Designing a nanobody against a plasmid stabilization protein

The target is a plasmid stabilization protein from unclassified Acidobacteriota, possibly a single domain of it. The site is a mostly helical surface, with a small contribution from a strand, where hydrophobic side chains lie among acidic and polar ones.

Target sequence: MTFRVELAKGAEADLEELYLWVVERAPRQGAAWFNGLEQAILSLDRHPERCPLAPESVDPERPVRVLHYGRARHVYRILFSIDNAEPVVYVLHVRRGAREALGSPTFRAGRSSET

Starting nanobody: EVQLVESGGGLVQPGGSLRLSCAASGFPFSHFSMSWVRQAPGKGLEWIGRISSGGSTKYNPSLKSLVTISRDNSKNTLYLQMNSLRAEDTATYYCARALLGSYGDDDDAIRGLVYWGQGTTVTVSS

The two are predicted to dock like this:
Amino acid sequence: MTFRVELAKGAEADLEELYLWVVERAPRQGAAWFNGLEQAILSLDRHPERCPLAPESVDPERPVRVLHYGRARHVYRILFSIDNAEPVVYVLHVRRGAREALGSPTFRAGRSSET
Amino acid sequence: EVQLVESGGGLVQPGGSLRLSCAASGFPFSHFSMSWVRQAPGKGLEWIGRISSGGSTKYNPSLKSLVTISRDNSKNTLYLQMNSLRAEDTATYYCARALLGSYGDDDDAIRGLVYWGQGTTVTVSS
């Protein structure tokens, strides 16, 4: 079964902000890395259930799953839900994996650290 | 690696027509919104229009009557048809890819365009 992959407004904003952030630091390598992130998101068109439930998944009638992208201290979490009836994957957010980053300060949009 | 290669530029007489092509590779072309942008000699970038992954188009209002954007997802190719060309349409024409999920519909339709081709030059002259 092949799913359409659609982005919520929050995920679109997250991707734009992340793109600008990475290319400011490394224009060529950041752009290449970001293209890989986009392809990882699009890979959810097949077998999206392979991804585990996210800790944010608190409503059993609305499961939220997580796909991880990146390495070591720079792991990003792609949060999404599945609608098998459409079929569609709704990408909800793309967030820095602060809780999963080994020894790194937490990161959030706007360069504040909170966790 | 994302690659966008424009072609079809050249010399054309005023009143003439021209179709530009953009060959895309290195990404799943059918999933992305694509745009055409031009830059006349000594001028800034001017957004021409976009076509969504689903084929929906939006155009710069000042150019809407002169241009048509289409895509062939089976060939990973974006097209720009231009008609009734004038000397002021002399420019380098670029194809560009938006970020995933972006349509480029804000006030700065160029801002969300992150991968660009090298451009193809169109000269409109007698």

Residues are numbered sequentially along each chain, not by an antibody scheme. All structures and binding changes here come from computer prediction, with nothing measured in the lab.

The nanobody starts out using mainly two loops, CDR1 and CDR3, which reach from the target's Glu16 and Tyr19 across to its Glu38 and Leu42. Each mutant is built on, and compared with, the best design so far, called the working design.

Problem: What happens with G26A in CDR1 and V114K in CDR3?

Solution: The mutant ranks far lower and has no reliable pose. In the working design, the binder's Gly26 makes backbone hydrogen bonds to the target's Asn35 and Gln39, while its Val114 rests on target Tyr19. Alanine may restrict the backbone, or charged lysine may suit that spot poorly, but the two effects cannot be separated.

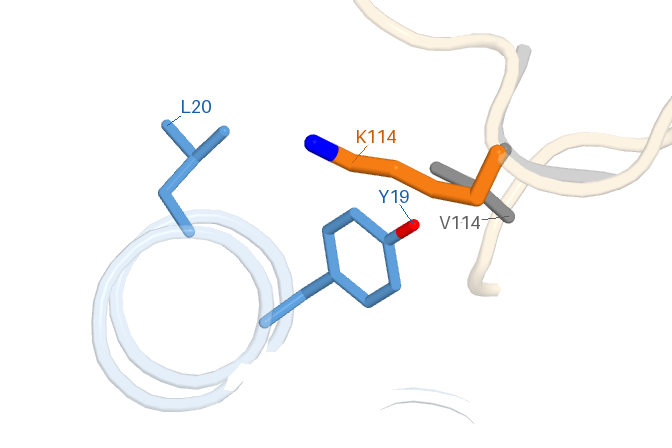
V114K overlaid on the earlier pose near target Tyr19 and Leu20, with the old side chain gray, the new one orange and target residues blue. These views use one predicted model apiece and draw its polar contacts as dashes; the discussion ignores those that don't recur across predictions.

Problem: How does the design fare with F32E in CDR1 and G101R in CDR3?

Solution: Predicted binding is greatly reduced, and the nanobody's placement becomes uncertain. Binder Phe32 lies against the target's Glu38 and Leu42, so glutamate plausibly trades packing for charge repulsion. Binder Gly101 only grazes target Leu7 and Glu12, and arginine adds considerable bulk there.

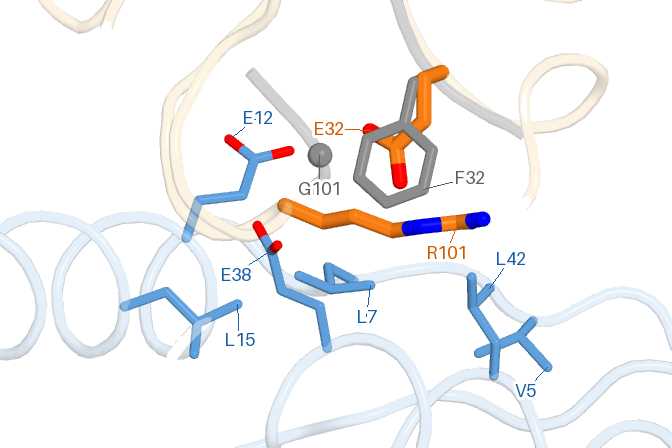
F32E and G101R on the earlier pose, with target Leu7, Glu12, Glu38 and Leu42.

Problem: What does L100H do in CDR3?

Solution: The modelled interaction gets much weaker, with no dependable pose. Binder Leu100 nestles among the target's Leu7, Glu38, Ile41 and Leu42, and its backbone hydrogen bonds to that glutamate. Flat, polar histidine is probably a poor match for this largely aliphatic patch.

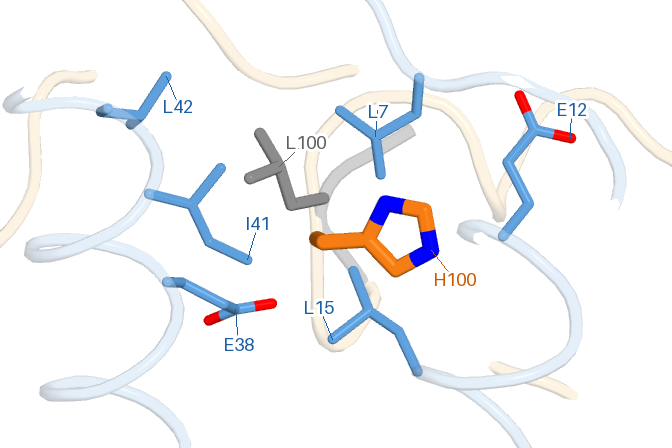
L100H on the earlier pose, among target Leu7, Glu38, Ile41 and Leu42.

Problem: What comes of pairing P28N in CDR1 with G101H in CDR3?

Solution: The pair underperforms badly in silico, leaving the binding mode unresolved. Binder Pro28 leans on target Gln39, and replacing it may loosen the loop. Alternatively, histidine may crowd the space around binder position 101.

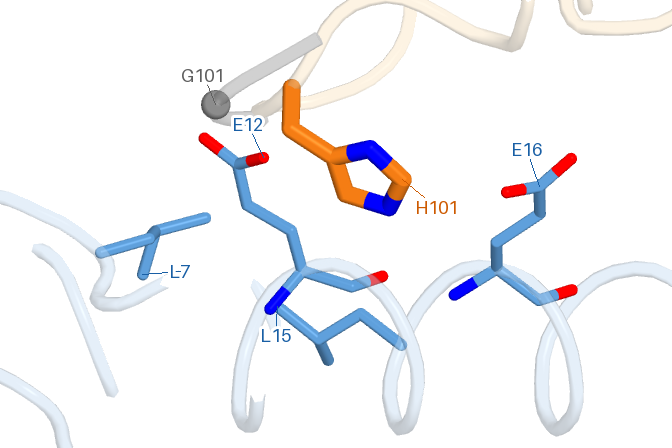
G101H beside target Leu7, Glu12, Leu15 and Glu16.

Problem: What about F32L in CDR1 together with G101A in CDR3?

Solution: This mutant is expected to be a far weaker binder and cannot be placed with confidence. Leucine stays hydrophobic but lacks the ring that covers target Glu38 and Leu42. Each replacement of binder Gly101 has now accompanied a large drop, which suggests that its small size or flexibility matters, though none is tested alone.

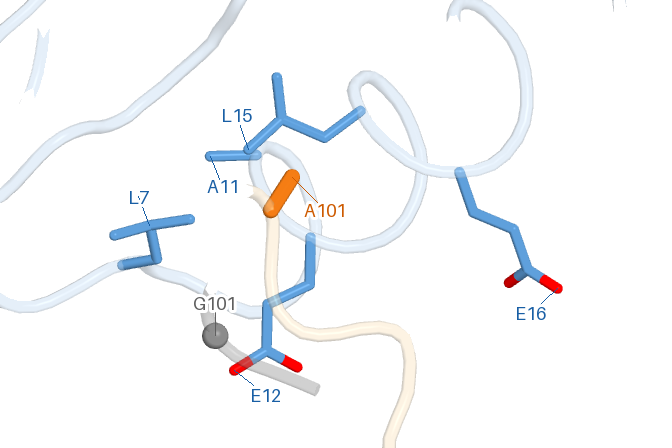
G101A on the earlier pose, near target Leu7, Glu12 and Leu15.

Problem: What is the effect of S102R in CDR3?

Solution: Predicted binding is improved, and S102R joins the working design. Binder Ser102 has no lasting contact with the target, whereas arginine forms a salt bridge with target Glu16. Its length and positive charge seem to let it engage an acidic group beyond serine's reach.

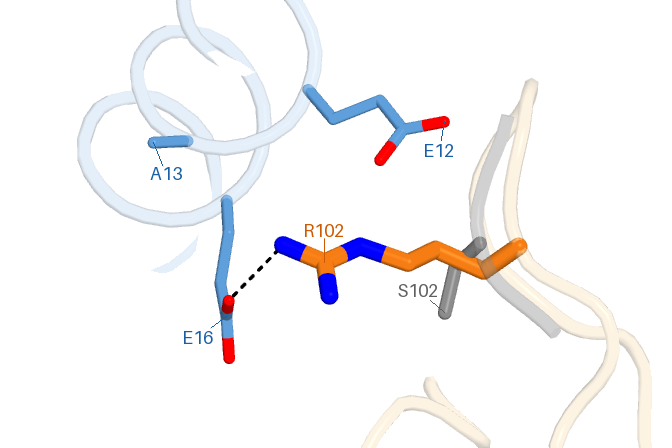
S102R with target Glu12, Ala13 and Glu16.

Problem: How do R97Y and L99F, both in CDR3, affect the design?

Solution: The mutant ranks far below the working design, without a trustworthy pose. Binder Arg97 hydrogen bonds to target Asn35 and forms a salt bridge with target Glu38, which neutral tyrosine cannot reproduce. Binder Leu99 fits against the target's Glu16, Tyr19 and Phe34, where a rigid ring could also be awkward.

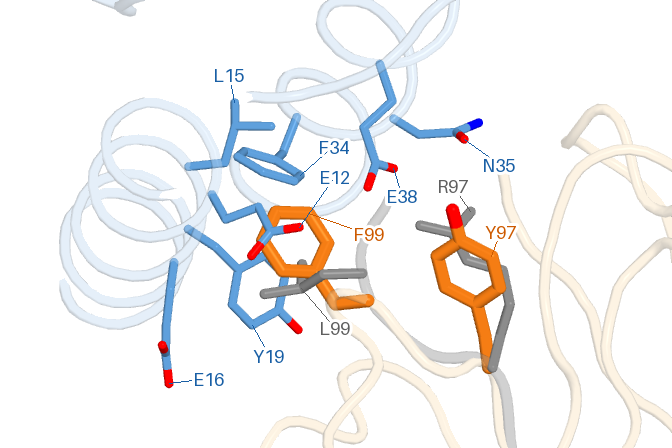
R97Y and L99F on the earlier pose, with target Tyr19, Phe34, Asn35 and Glu38.

Problem: What follows from R102S and D107P in CDR3?

Solution: The modelled interaction gets much weaker. Restoring serine removes the salt bridge to target Glu16 and leaves only a glancing contact with target Glu12. Binder position 107 holds no stable contact before or after, so any harm from proline is probably indirect, through loop shape.

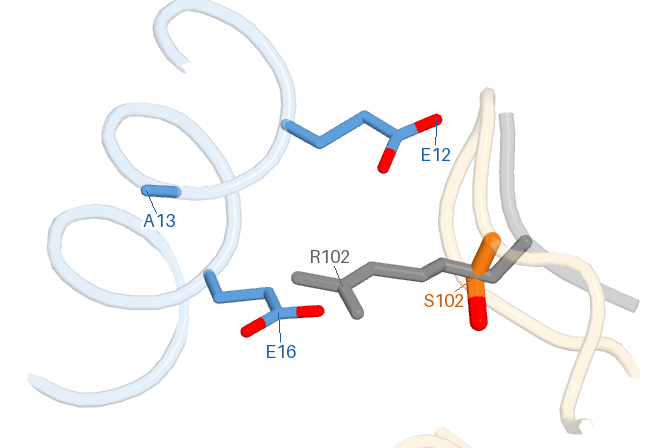
R102S with target Glu12, Ala13 and Glu16.

Problem: How does V114Y in CDR3 perform?

Solution: It underperforms by a wide margin in silico. In the working design, Val114 both touches target Tyr19 and makes a backbone hydrogen bond to it. The mutant gives no reliable pose, so the contacts cannot explain why tyrosine fares poorly in this sequence.

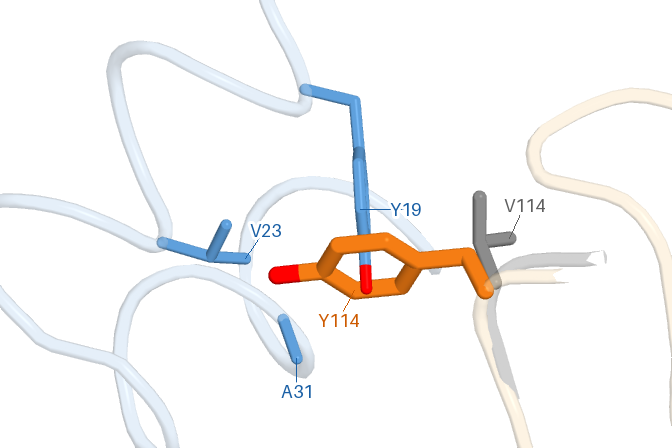
V114Y on the earlier pose, near target Tyr19, Val23 and Ala31.

Problem: What happens when CDR3 takes both L99Y and Y115D?

Solution: Predicted binding is sharply reduced, and the pose becomes doubtful. Tyrosine brings a larger, more polar group to the leucine's seat by target Tyr19 and Phe34. Binder Tyr115 hydrogen bonds to the backbone of target Ala31, and aspartate is shorter and adds negative charge near an acidic surface. Either change could be responsible.

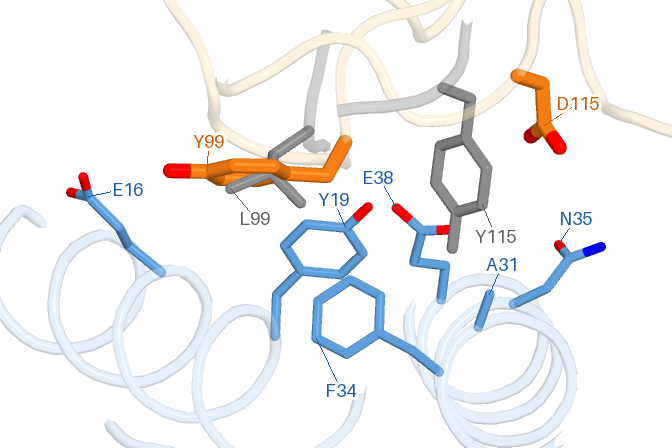
L99Y and Y115D with target Glu16, Tyr19, Ala31 and Phe34.

Problem: What about the neighboring CDR3 mutations V114Y and Y115G?

Solution: This mutant ranks much lower and has no settled placement. Glycine removes the side chain that reaches toward target Ala31. Since V114Y alone already causes a large drop in this background, the cost of losing binder Tyr115 remains unknown.

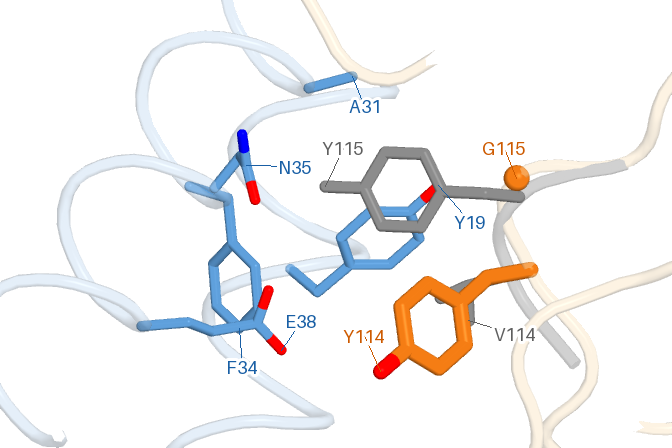
V114Y and Y115G on the earlier pose, near target Tyr19, Ala31 and Asn35.

Problem: What does F32I do in CDR1?

Solution: The result is expected to be a much weaker binder, with an uncertain pose. This single mutation shows that hydrophobicity alone is not enough at binder position 32. The flat ring probably fits over target Glu38 and Leu42 in a way that a branched side chain cannot.

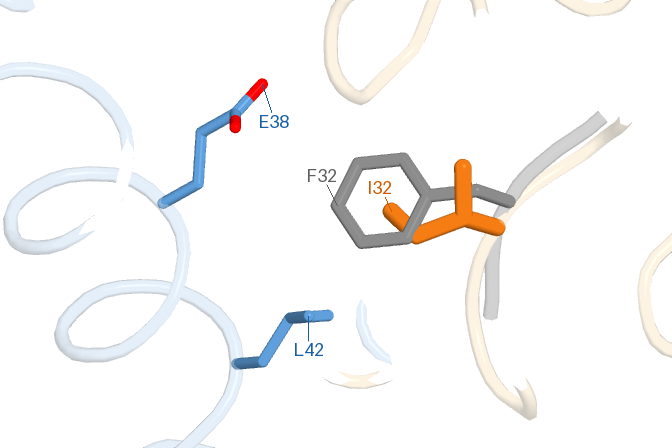
F32I beside target Glu38 and Leu42.

Problem: How do H31Y in CDR1 and L99F in CDR3 fare together?

Solution: They underperform heavily in silico, and no clear binding mode emerges. Binder His31 sits against target Leu42, where tyrosine would need more room. An aromatic ring at binder position 99 again accompanies a large loss, although always alongside another mutation.

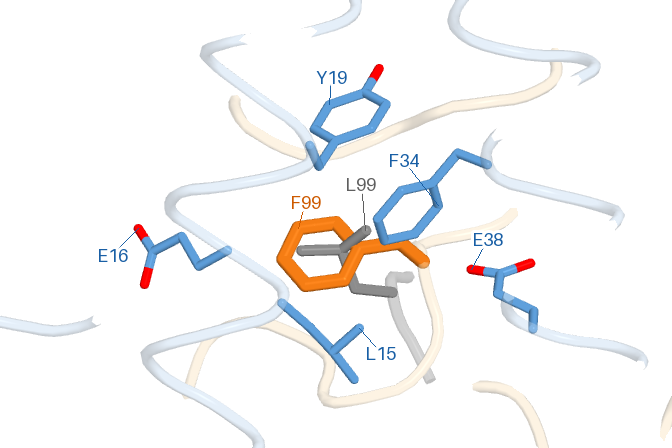
L99F among target Leu15, Glu16, Tyr19 and Phe34.

Problem: What results from R111I and Y115R in CDR3?

Solution: The modelled interaction gets far weaker, and the pose is unreliable. Binder Arg111 forms a salt bridge with target Glu16 in the starting design but only brushes it in the working design. Disturbing the hydrogen bond from binder Tyr115 to target Ala31 may therefore matter more, though neither mutation is isolated.

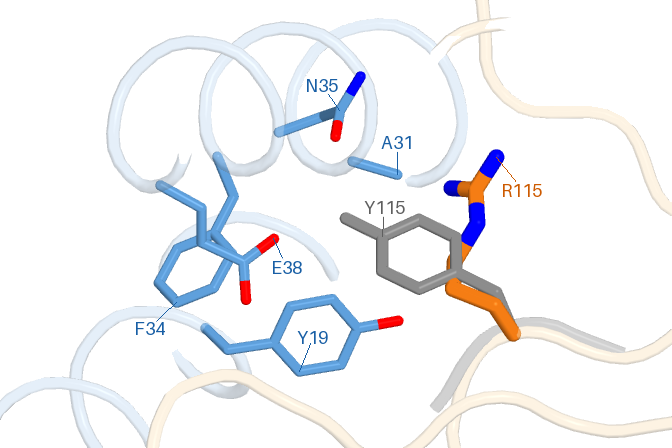
Y115R on the earlier pose, near target Tyr19, Ala31 and Phe34.

Problem: What comes of P28S in CDR1 with A109G in CDR3?

Solution: The mutant ranks higher, and both mutations enter the working design. Where proline rests against target Gln39, binder Ser28 makes a backbone hydrogen bond to it, perhaps because serine has the amide hydrogen that proline lacks. Binder position 109 has no persistent target contact either way, but glycine could help the loop settle, so the credit cannot be assigned.

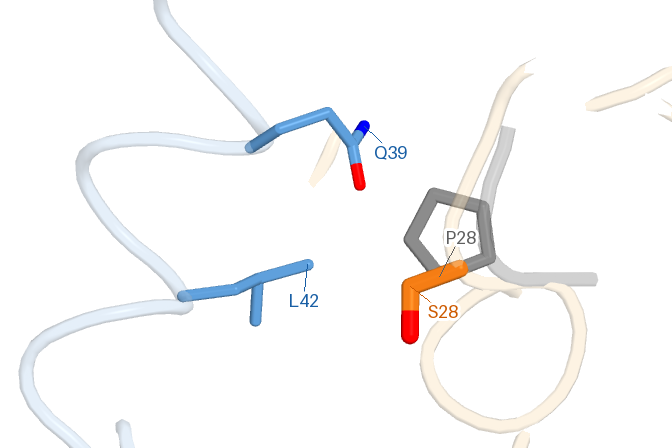
P28S with target Gln39 and Leu42.

Problem: What is the effect of L99M in CDR3?

Solution: Predicted binding is essentially unchanged, so the working design keeps leucine. Methionine retains the contacts with target Glu16, Tyr19 and Phe34 and adds Leu15, while binder Arg102 gains a hydrogen bond to the backbone of target Glu12. A flexible hydrophobic chain appears to be tolerated, but the extra contacts bring no clear benefit.

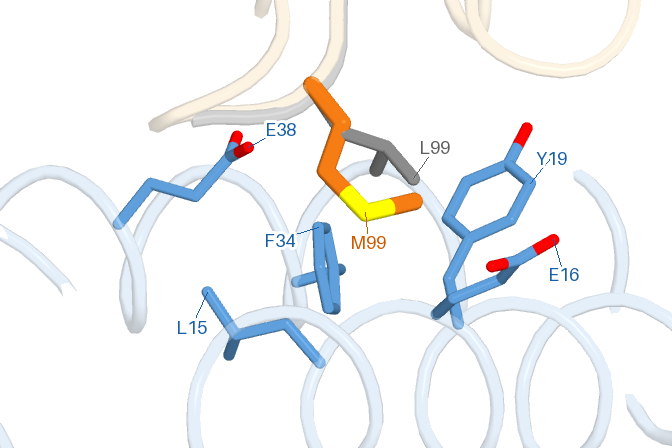
L99M among target Leu15, Glu16, Tyr19 and Phe34.

Problem: How does the design fare with F29I in CDR1 and V114Y in CDR3?

Solution: The mutant outperforms the working design in silico, and both mutations are kept. Binder Tyr114 preserves the backbone hydrogen bond to target Tyr19, lies against the target's Glu16, Tyr19 and Leu20, and hydrogen bonds to that glutamate. Binder Tyr115 gains contact with target Tyr19, while binder Ser28 loses its bond to target Gln39.

Tyrosine's ring and hydroxyl seem well suited to this mixed surface, yet V114Y ranks far lower in the earlier background. The difference presumably comes from F29I, the inherited P28S and A109G, or some combination. Binder position 29 makes no lasting target contact before or after, so the contacts leave the reversal unexplained.

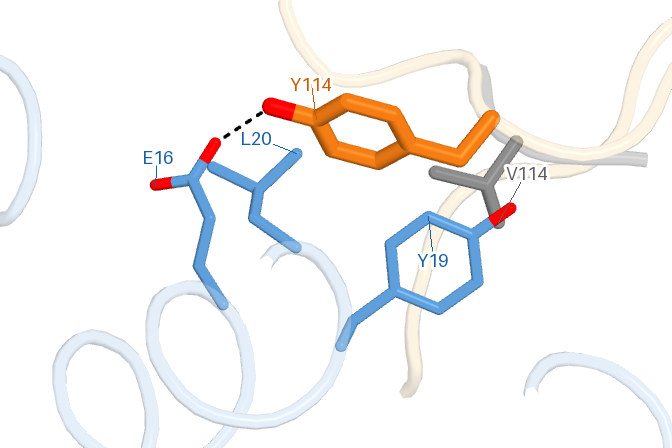
V114Y with target Glu16, Tyr19 and Leu20.

The best design overall carries P28S, F29I, S102R, A109G and V114Y. It ranks far higher than the starting nanobody, and its interface is predicted with confidence.

Final nanobody: EVQLVESGGGLVQPGGSLRLSCAASGFSISHFSMSWVRQAPGKGLEWIGRISSGGSTKYNPSLKSLVTISRDNSKNTLYLQMNSLRAEDTATYYCARALLGRYGDDDDGIRGLYYWGQGTTVTVSS

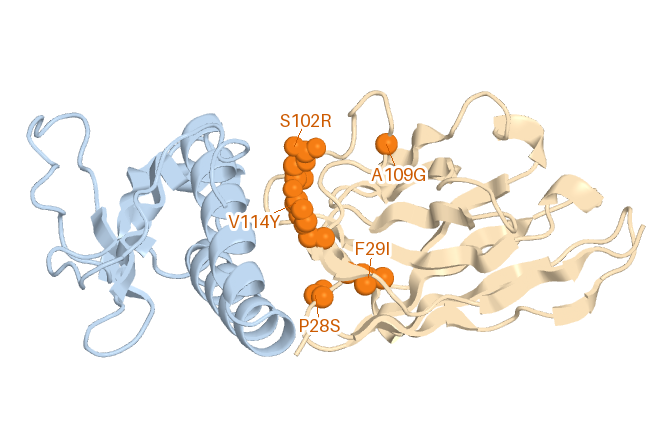
The whole final complex, with the target pale blue, the binder pale orange and side chains that differ from the start as orange spheres.

The predictions favor a binder with a closely fitted hydrophobic center. That means leucine at position 100 against the target's Leu7, Ile41 and Leu42, phenylalanine at 32 over its Glu38 and Leu42, and leucine or methionine at 99 beside its Tyr19 and Phe34. Around these, binder Arg97 pairs with target Glu38, the Gly26 backbone bonds to target Asn35, and Tyr115 bonds to the backbone of target Ala31. The binder's His31 and framework Val2 add packing.

Target Glu16 appears to reward a positive charge or a hydrogen bond donor. Arginine at binder position 102 improves predicted binding when introduced, although in the final interface it is Tyr114 that engages this glutamate, and that tyrosine is favored only alongside the other loop changes.

The clearest things to avoid are histidine at binder position 100 and isoleucine at 32. With less certainty, because the evidence comes from paired mutations, the predictions also disfavor aromatic rings at 99 and replacing the binder's Arg97, Gly101 or Tyr115. They favor keeping the center intact and making changes at its edges.